Shaping a minibinder for a Zf-TFIIB domain-containing protein

The target is a Zf-TFIIB domain-containing protein from Spirulinales, and the sequence used here may be just one domain of it.

Target sequence: MSMKCPTCKRPVLQKVTLEESLLANRCDKCEGNWIDSEQYWSWLDAHSETLPEKEPEVSFEINDSQKAKLCPQCNRILIKYKVGRGTNFHLDHCSSCNGVWFDKNEWETLKARNLHDEIHCIFTQSWQRQVRQEEIEENLDLIYTQKFGSEDYQELQKIKAWLNDRPQKLALLAYLNDENPYKLSPPANL

Starting binder, 65 residues: QKPNDAERMILMEFKVLYRQGVKKLREDGIDTPENVRRLLLGYFVQAKALVGFLTLEQFDRIANR

Predicted complex (target, then binder):
């Protein structure tokens, strides 16, 4: 009996080979992939090359399912982890067997970013903390854009970057904040 | 000797921490070979306390893979 697709809920997963040597279980209907932990680590051990994370040259259409899914090996609920790093989709991870479910095109998107050889790093607390920080920063960018307008916010960011590199930053800020920096105060008691 | 799944996730946590630390050193302009090595050794000591068979050579490969 074929393993059950976490999305389609039917026993339709078929063994396939990704990357010429990575065994996976693919659903022909939804085109998602299940990658077993030992298959992934064996593949990773045989491919010791490390490539730096990059911005992708090609983008893929992602239809990231938000529904709860069951591990096709353990029948436990898969935990969703946000990838972050400029992406907007989740991976589904089994904490019991360490296997991973990828919705359609999610593996290919990670590969285009050279993240596909670090997928279990995504499930770490440290990675997810960075994802949450990225979300906070994105929300603050929206707030400042709304508050100042897009053009003024962009100019302000350029000014801020310039000021941060100046040895006299505090003096420059004082000059900018002063309505009339050319007005001199008379000396006291003179 | 090969780590089990729980040990692998612990090692991935330290890998991510190490990579983030190197990035911070680079942003601060102090990513000298000595400082990067010190960071690696610091996380290795913590990782070895949890994964007793771990060697520095194994950790170096995992963290820099």
């Amino acid at each position: 009996m074929s393993m059950k697709c976490p999305t389609c809920k039917r026993p339709v997963l078929q063994k396939v080979t990704l990357e010429e040597s990575l065994l996976a279980n693919r659903c022909d209907k939804c085109e998602g992939n299940w990658i077993d932990s030992e298959q992934y680590w064996s593949w990773l051990d045989a491919h010791s090359e490390t490539l730096p994370e990059k911005e992708p040259e090609v983008s893929f259409e992602i239809n990231d399912s938000q529904k709860a899914k069951l591990c096709p090996q353990c029948n436990r609920i898969l935990i969703k982890y946000k990838v972050g790093r400029g992406t907007n989709f989740h991976l589904d991870h089994c904490s019991s067997c360490n296997g991973v479910w990828f919705d359609k095109n999610e593996w290919e998107t990670l590969k285009a970013r050279n993240l596909h050889d670090e997928i279990h790093c995504i499930f770490t607390q440290s990675w997810q903390r960075q994802v949450r920080q990225e979300e906070i920063e994105e929300n603050l960018d929206l707030i400042y854009t709304q508050k100042f307008g897009s053009e003024d916010y962009q100019e302000l960011q350029k000014i801020k970057a310039w000021l941060n590199d100046r040895p006299q930053k505090l003096a420059l800020l004082a000059y900018l904040n002063d309505e009339n920096p050319y007005k001199l105060s008379p000396p006291a008691n003179l | 000797q090969k780590p089990n799944d729980a040990e692998r996730m612990i090692l991935m946590e330290f890998k991510v921490l190490y990579r983030q630390g190197v990035k911070k050193l680079r942003e601060d302009g102090i990513d000298t070979p000595e400082n990067v090595r010190r960071l690696l050794l610091g996380y290795f000591v913590q990782a070895k306390a949890l994964v007793g068979f771990l060697t520095l050579e194994q950790f170096d490969r995992i963290a820099n893979r």

The site is mostly helical. One side includes the target's Ser37, Trp41 and Asp45, along with Asn98 from a strand, and the other runs from about Glu118 to Trp127. The binder lays its first helix across both, while its last residue, Arg65, reaches the target's Leu44 and Asp45.

All structures and binding effects here are computed predictions, not laboratory measurements. Each mutant is built on the running best, initially the starting binder, and compared with it.

1. If the binder carries Asp5Gln, Glu13Asn and Arg65Ile, does binding get stronger? No, it is predicted to weaken sharply. In the starting binder, Asp5 hydrogen-bonds to the target's Ser37, and Arg65 forms a salt bridge with its Asp45. Glu13 rests against the target's Thr124 and Gln125, and hydrogen-bonds to the backbone of Gln125 and Ser126 and to the Ser126 side chain. The mutant cannot be placed reliably on the target, and no one mutation can take the blame.

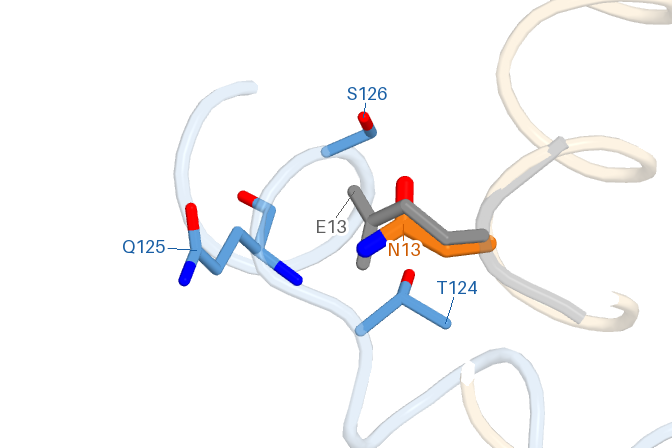
Glu13Asn overlaid on the earlier pose, with the old side chain gray, the new one orange, and the target's Thr124, Gln125 and Ser126 blue. These views use one predicted model apiece and draw its polar contacts as dashes; some don't hold up in repeat predictions, and the text doesn't count them.

2. So if we introduce Glu13Gln alone, does binding go down? Yes, predicted binding drops. Glutamine is about as long as glutamate but swaps the charged carboxylate for a neutral amide, and the binder's placement becomes uncertain. A carboxylate is a strong acceptor for backbone NH groups and hydroxyls, so the target's Gln125 and Ser126 probably favor the charge as well as the reach.

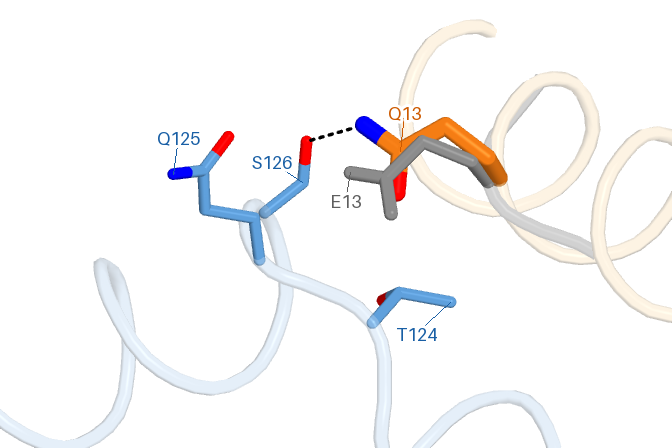
Glu13Gln beside the target's Thr124, Gln125 and Ser126.

3. Would Glu13Arg, Leu17Lys and Arg19Tyr make the binder better? Probably not; it looks far worse in the prediction. In the running best, Leu17 lies against the target's Ser126 and Arg19 pairs with its Glu118. The mutant removes the charge needed for that pair and reverses the charge at position 13. No dependable complex emerges, so the three effects remain tangled.

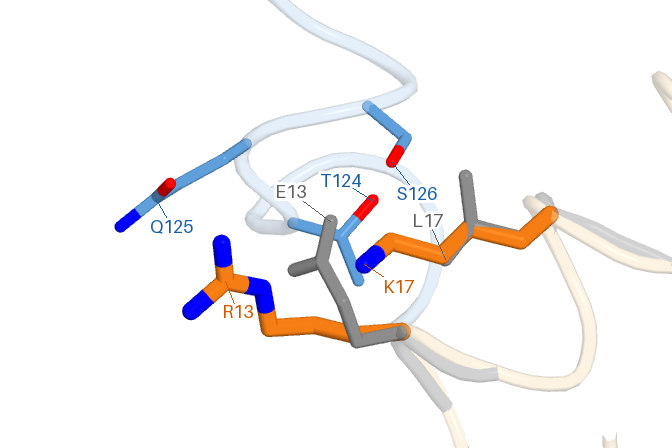
Glu13Arg and Leu17Lys overlaid on the earlier pose, near the target's Thr124, Gln125 and Ser126.

4. The Glu13Trp mutant and the running best bind about equally: true or false? False; the mutant is predicted to bind far worse. Tryptophan is bulky and cannot accept the hydrogen bonds that glutamate takes from the target's Gln125 and Ser126. That is a plausible cause, though the modelled arrangement is too uncertain to show where the ring goes.

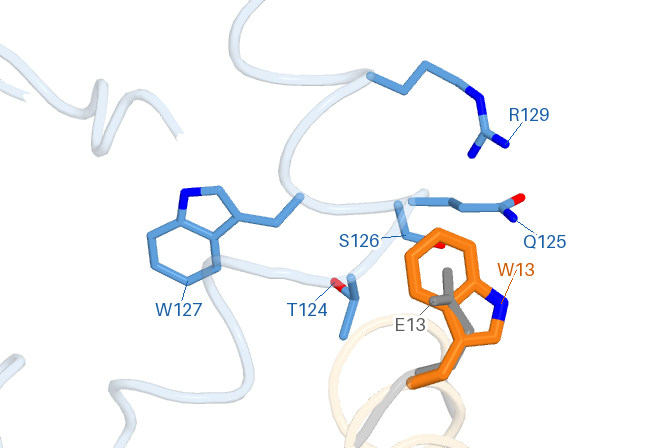
Glu13Trp overlaid on the earlier pose, with the target's Thr124, Gln125, Ser126, Trp127 and Arg129.

5. What is the verdict on Leu17Phe? Detrimental, according to the prediction. Leucine sits on the first helix, one turn past Glu13, and touches the target's Ser126. With phenylalanine there, the binder has no convincing docked position. The larger, stiffer ring may fit poorly beside the serine that Glu13 also holds.

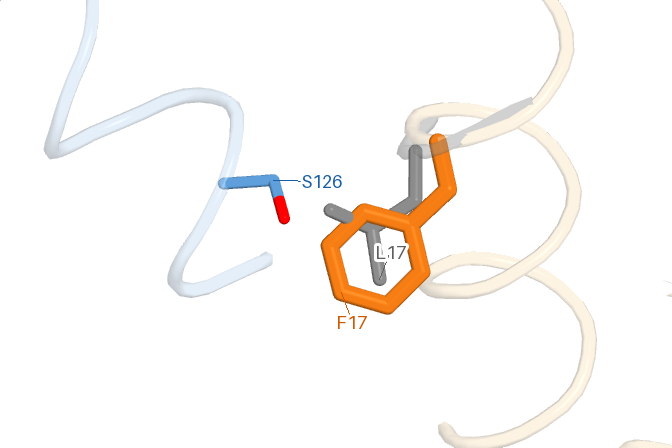
Leu17Phe next to the target's Ser126.

6. After Arg8Glu, how well does this binder bind? Less well than before, the prediction suggests. Arg8, on the first helix, forms a salt bridge with the target's Glu38 and leans on Trp41. The new contacts cannot be read with confidence, but a shorter, negative side chain probably covers the ring less well and is repelled by the target's nearby acidic residues.

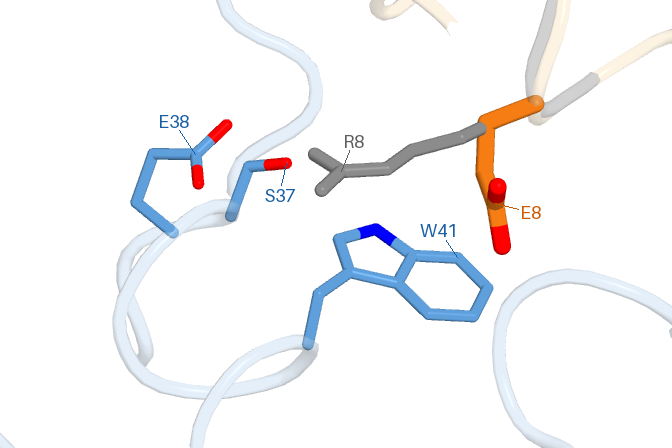
Arg8Glu overlaid on the earlier pose, with the target's Ser37, Glu38 and Trp41.

7. If the binder carries Phe53His, does its binding get stronger? Yes, it is predicted to, and this mutant becomes the running best. Position 53 lies in a binder loop, where neither side chain keeps contact with the target. Elsewhere, the binder's Lys2 gains a salt bridge to Asp45, while its Asp5 gains hydrogen bonds to Trp41 and Asn98 and escapes the like charge of Glu38. The binder's Arg8 loses its bridge to Glu38, and its Met9 loses touch with Phe123. Any benefit seems indirect.

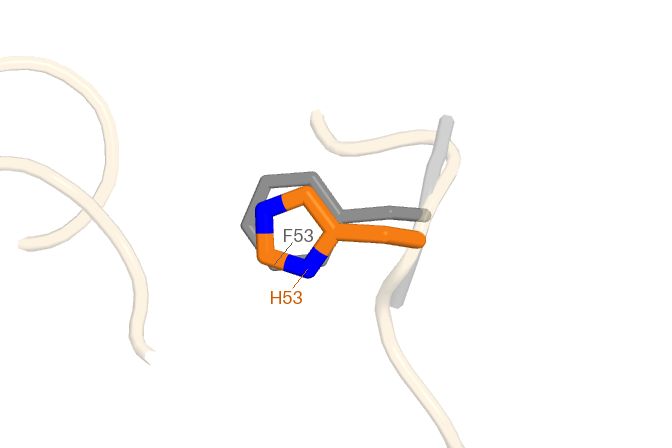
Phe53His, with no target residue close enough to draw.

8. So if we introduce Asp5Tyr, does binding go down? No, it is predicted to hold steady, and the mutation is not kept. Near the start of the first helix, aspartate hydrogen-bonds to the target's Ser37, Trp41 and Asn98. Tyrosine instead nestles against Trp41, Asn98 and His120 and hydrogen-bonds to His93 and His120. The binder also loses its Lys2 salt bridge, its Met9 contact with Asn98 and its Met12 contact with His120, so gains and losses may cancel.

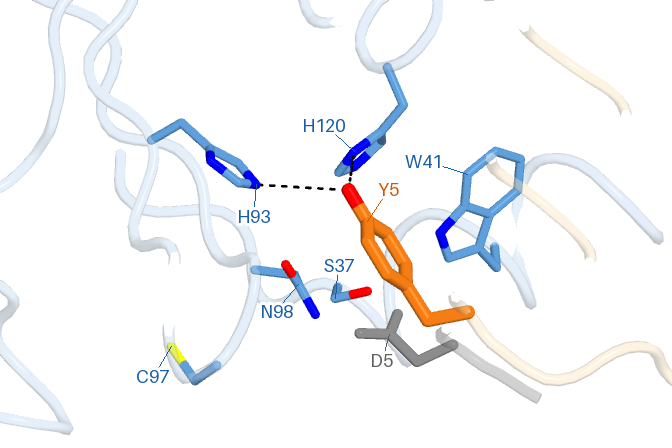
Asp5Tyr among the target's Ser37, Trp41, His93, Asn98 and His120.

9. Would Leu25Arg make the binder better? Probably, yes; predicted binding improves, and the mutation joins Phe53His in the running best. Position 25 is farther along the first helix, and neither leucine nor arginine has a lasting contact with the target. The contacts do not explain this gain.

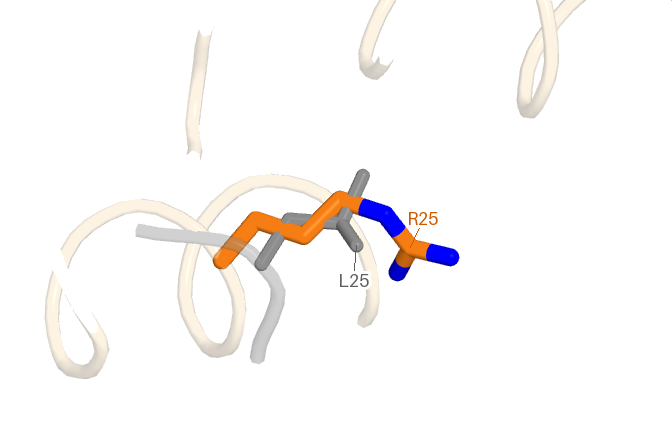
Leu25Arg, with no target residue near enough to show.

10. With Arg25 now in place, the Asp5Tyr mutant and the running best bind about equally: true or false? True, as computed, so Asp5 stays. Tyrosine again trades aspartate's hydrogen bonds for packing against the target's Trp41, Asn98 and His120, this time hydrogen-bonding only to His120. The binder's Met9 and Met12 lose the same contacts as before, which suggests another even exchange.

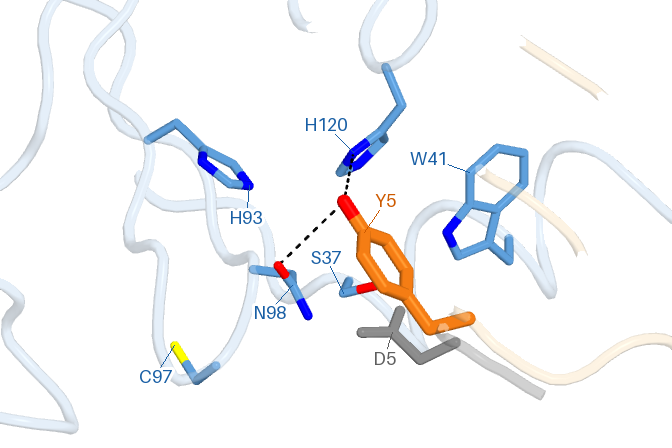
Asp5Tyr with the target's Ser37, Trp41, His93, Asn98 and His120.

11. And the verdict on Glu13Thr? Strongly detrimental to predicted binding. Threonine only grazes the target's Thr124, and the hydrogen bonds to Gln125 and Ser126 are gone. Being polar is apparently not enough here: threonine is uncharged and probably too short to reach glutamate's partners.

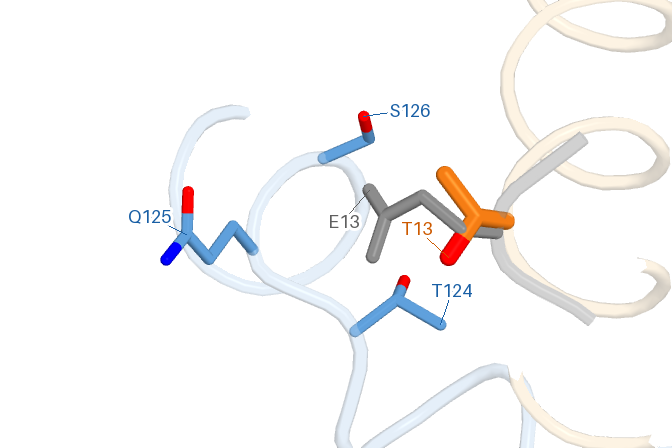
Glu13Thr beside the target's Thr124, Gln125 and Ser126.

12. After Val45Ala, how well does this binder bind? It is expected to bind about as well as before, and the running best is unchanged. Position 45 is on the binder's second helix, where neither residue consistently meets the target. Trimming the side chain therefore seems to cost the interface nothing.

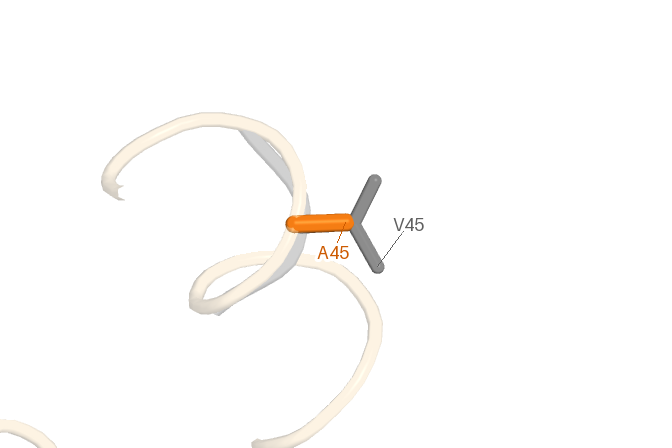
Val45Ala, with no target residue close enough to appear.

13. If the binder carries Asp5Tyr, Val45Ala and Ile62Thr together, does binding get stronger? Yes, in the prediction it does, and all three are carried forward. Tyr5 lies against the target's Trp41, Asn98 and His120 and hydrogen-bonds to His93 and His120. The binder's Lys15 gains a salt bridge to Glu118, while the two methionine contacts are lost again. Ala45 and Thr62, the latter on the third helix, make no steady contact. The first two mutations are each neutral alone, but Ile62Thr is never tested alone, so the gain could come from it or from the combination.

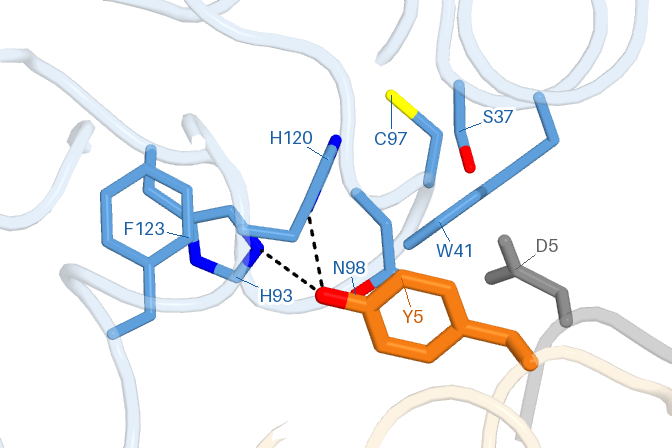
Asp5Tyr among the target's Trp41, His93, Asn98, His120 and Phe123.

14. So if we introduce Glu13Ala, Arg19Leu and Gln20Asn, does binding go down? Yes, predicted binding drops steeply, leaving no trustworthy picture of the complex. Alanine cannot make Glu13's hydrogen bonds, and leucine cannot form a salt bridge with the target's Glu118. Asparagine may fall short of the target's Ser126 backbone, to which Gln20 hydrogen-bonds. Any of these could contribute.

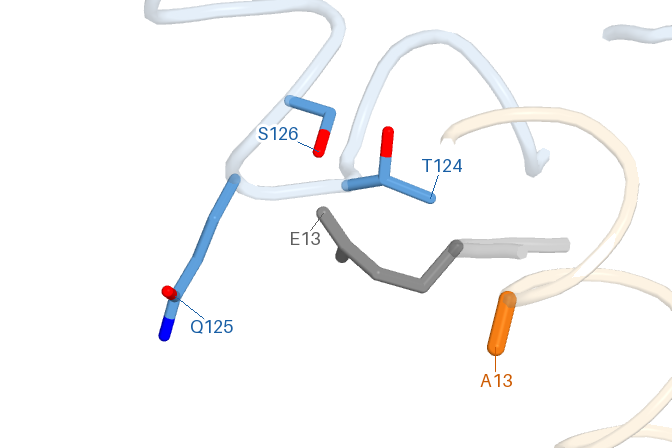
Glu13Ala overlaid on the earlier pose, with the target's Thr124, Gln125 and Ser126.

15. Would Glu13Leu make the binder better? Probably not; its computed binding looks far worse, and its position on the target is unresolved. Leucine offers a hydrophobic surface but no hydrogen-bond acceptor for the target's Gln125 and Ser126. As with glutamine, tryptophan and threonine, the missing carboxylate is the likely problem.

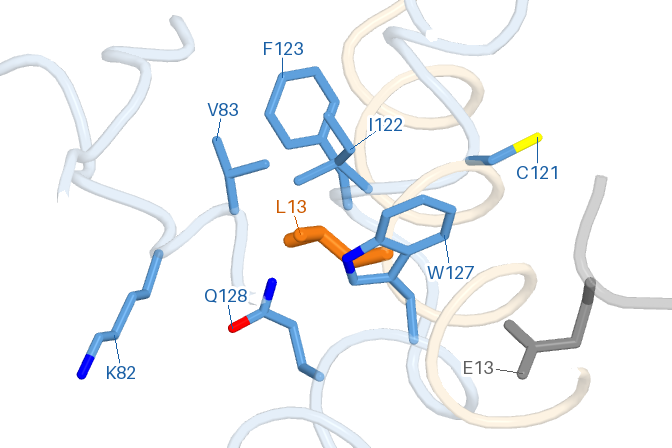
Glu13Leu overlaid on the earlier pose, with target residues including Cys121, Ile122, Phe123 and Trp127.

16. A mutant with Tyr5Lys, Leu17Asn and Gln20Tyr binds about as well as the running best: true or false? False; it is predicted to bind far worse. Lys5 merely brushes the target's Glu38, Ser96, Cys97 and Asn98, giving up tyrosine's packing and hydrogen bonds. Asn17 gains a hydrogen bond to the target's Ser126, while Tyr20 loses the bond to that residue's backbone and rests on Gln130. The binder's Met12 regains His120, but salt bridges from its Arg8 to Asp45 and its Lys15 to Glu118 disappear. The losses seem to outweigh the gains, though no single mutation is isolated.

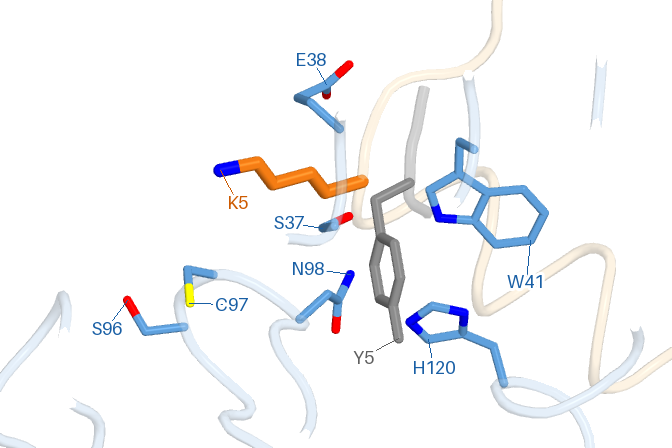
Tyr5Lys with the target's Glu38, Trp41, Ser96, Cys97, Asn98 and His120.

17. What is the verdict on Met9Trp? Highly detrimental, by the prediction. On the first helix, methionine and tryptophan both sit against the target's His120 and Phe123. With tryptophan, however, the binder's Tyr5 loses its hydrogen bond to His120, and Met12 comes back into contact with that histidine. The rigid ring may crowd a spot that flexible methionine fits, although these modest changes do not fully explain so large a drop.

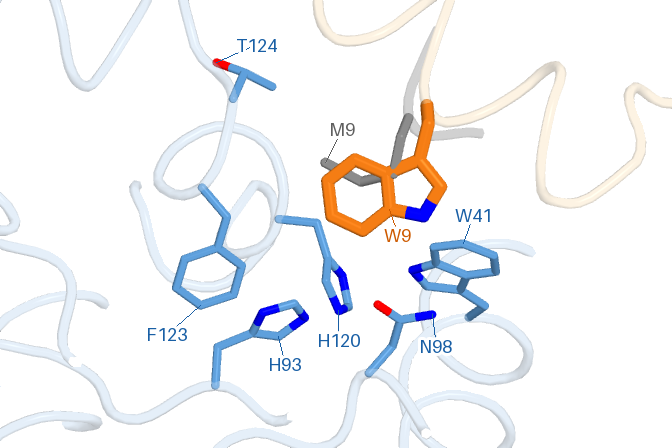
Met9Trp among the target's Trp41, His93, Asn98, His120, Phe123 and Thr124.

The best design overall is mutant 13, which carries Asp5Tyr, Leu25Arg, Val45Ala, Phe53His and Ile62Thr. It is predicted to bind far better than the starting binder, and its interface is modelled with confidence.

Final sequence: QKPNYAERMILMEFKVLYRQGVKKRREDGIDTPENVRRLLLGYFAQAKALVGHLTLEQFDRTANR

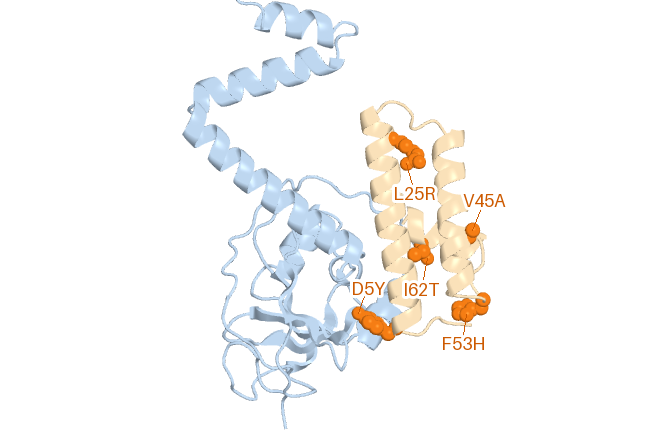
The whole final complex, with the target pale blue, the binder pale orange, and side chains that differ from the start as orange spheres.

So what does this target want from a binder? The predictions favor an interface carried by the first helix, above all by a glutamate at position 13 that accepts hydrogen bonds from the target's Gln125 and Ser126. Every mutant that replaces it fares worse, even with the similar glutamine. They also favor methionine over tryptophan at 9, leucine over phenylalanine at 17, and arginine over glutamate at 8, which faces the target's Trp41 and its acidic neighbors. Position 5 does about equally well with aspartate's hydrogen bonds or tyrosine's mix of packing and hydrogen bonds.

In the final model, the binder's Met12 and Val16 add hydrophobic contact around the target's Cys121, its Lys15 and Arg19 pair with Glu118, and its Gln20 and Arg65 hydrogen-bond to the target's backbone. None of these is mutated alone, so their individual worth is less certain.

The predictions argue against losing the carboxylate at 13, putting an acid at 8, or adding aromatic bulk at 9 or 17. They favor keeping those contacts and exploring positions off the interface, where histidine at 53 and arginine at 25 each improve predicted binding without a steady contact of their own.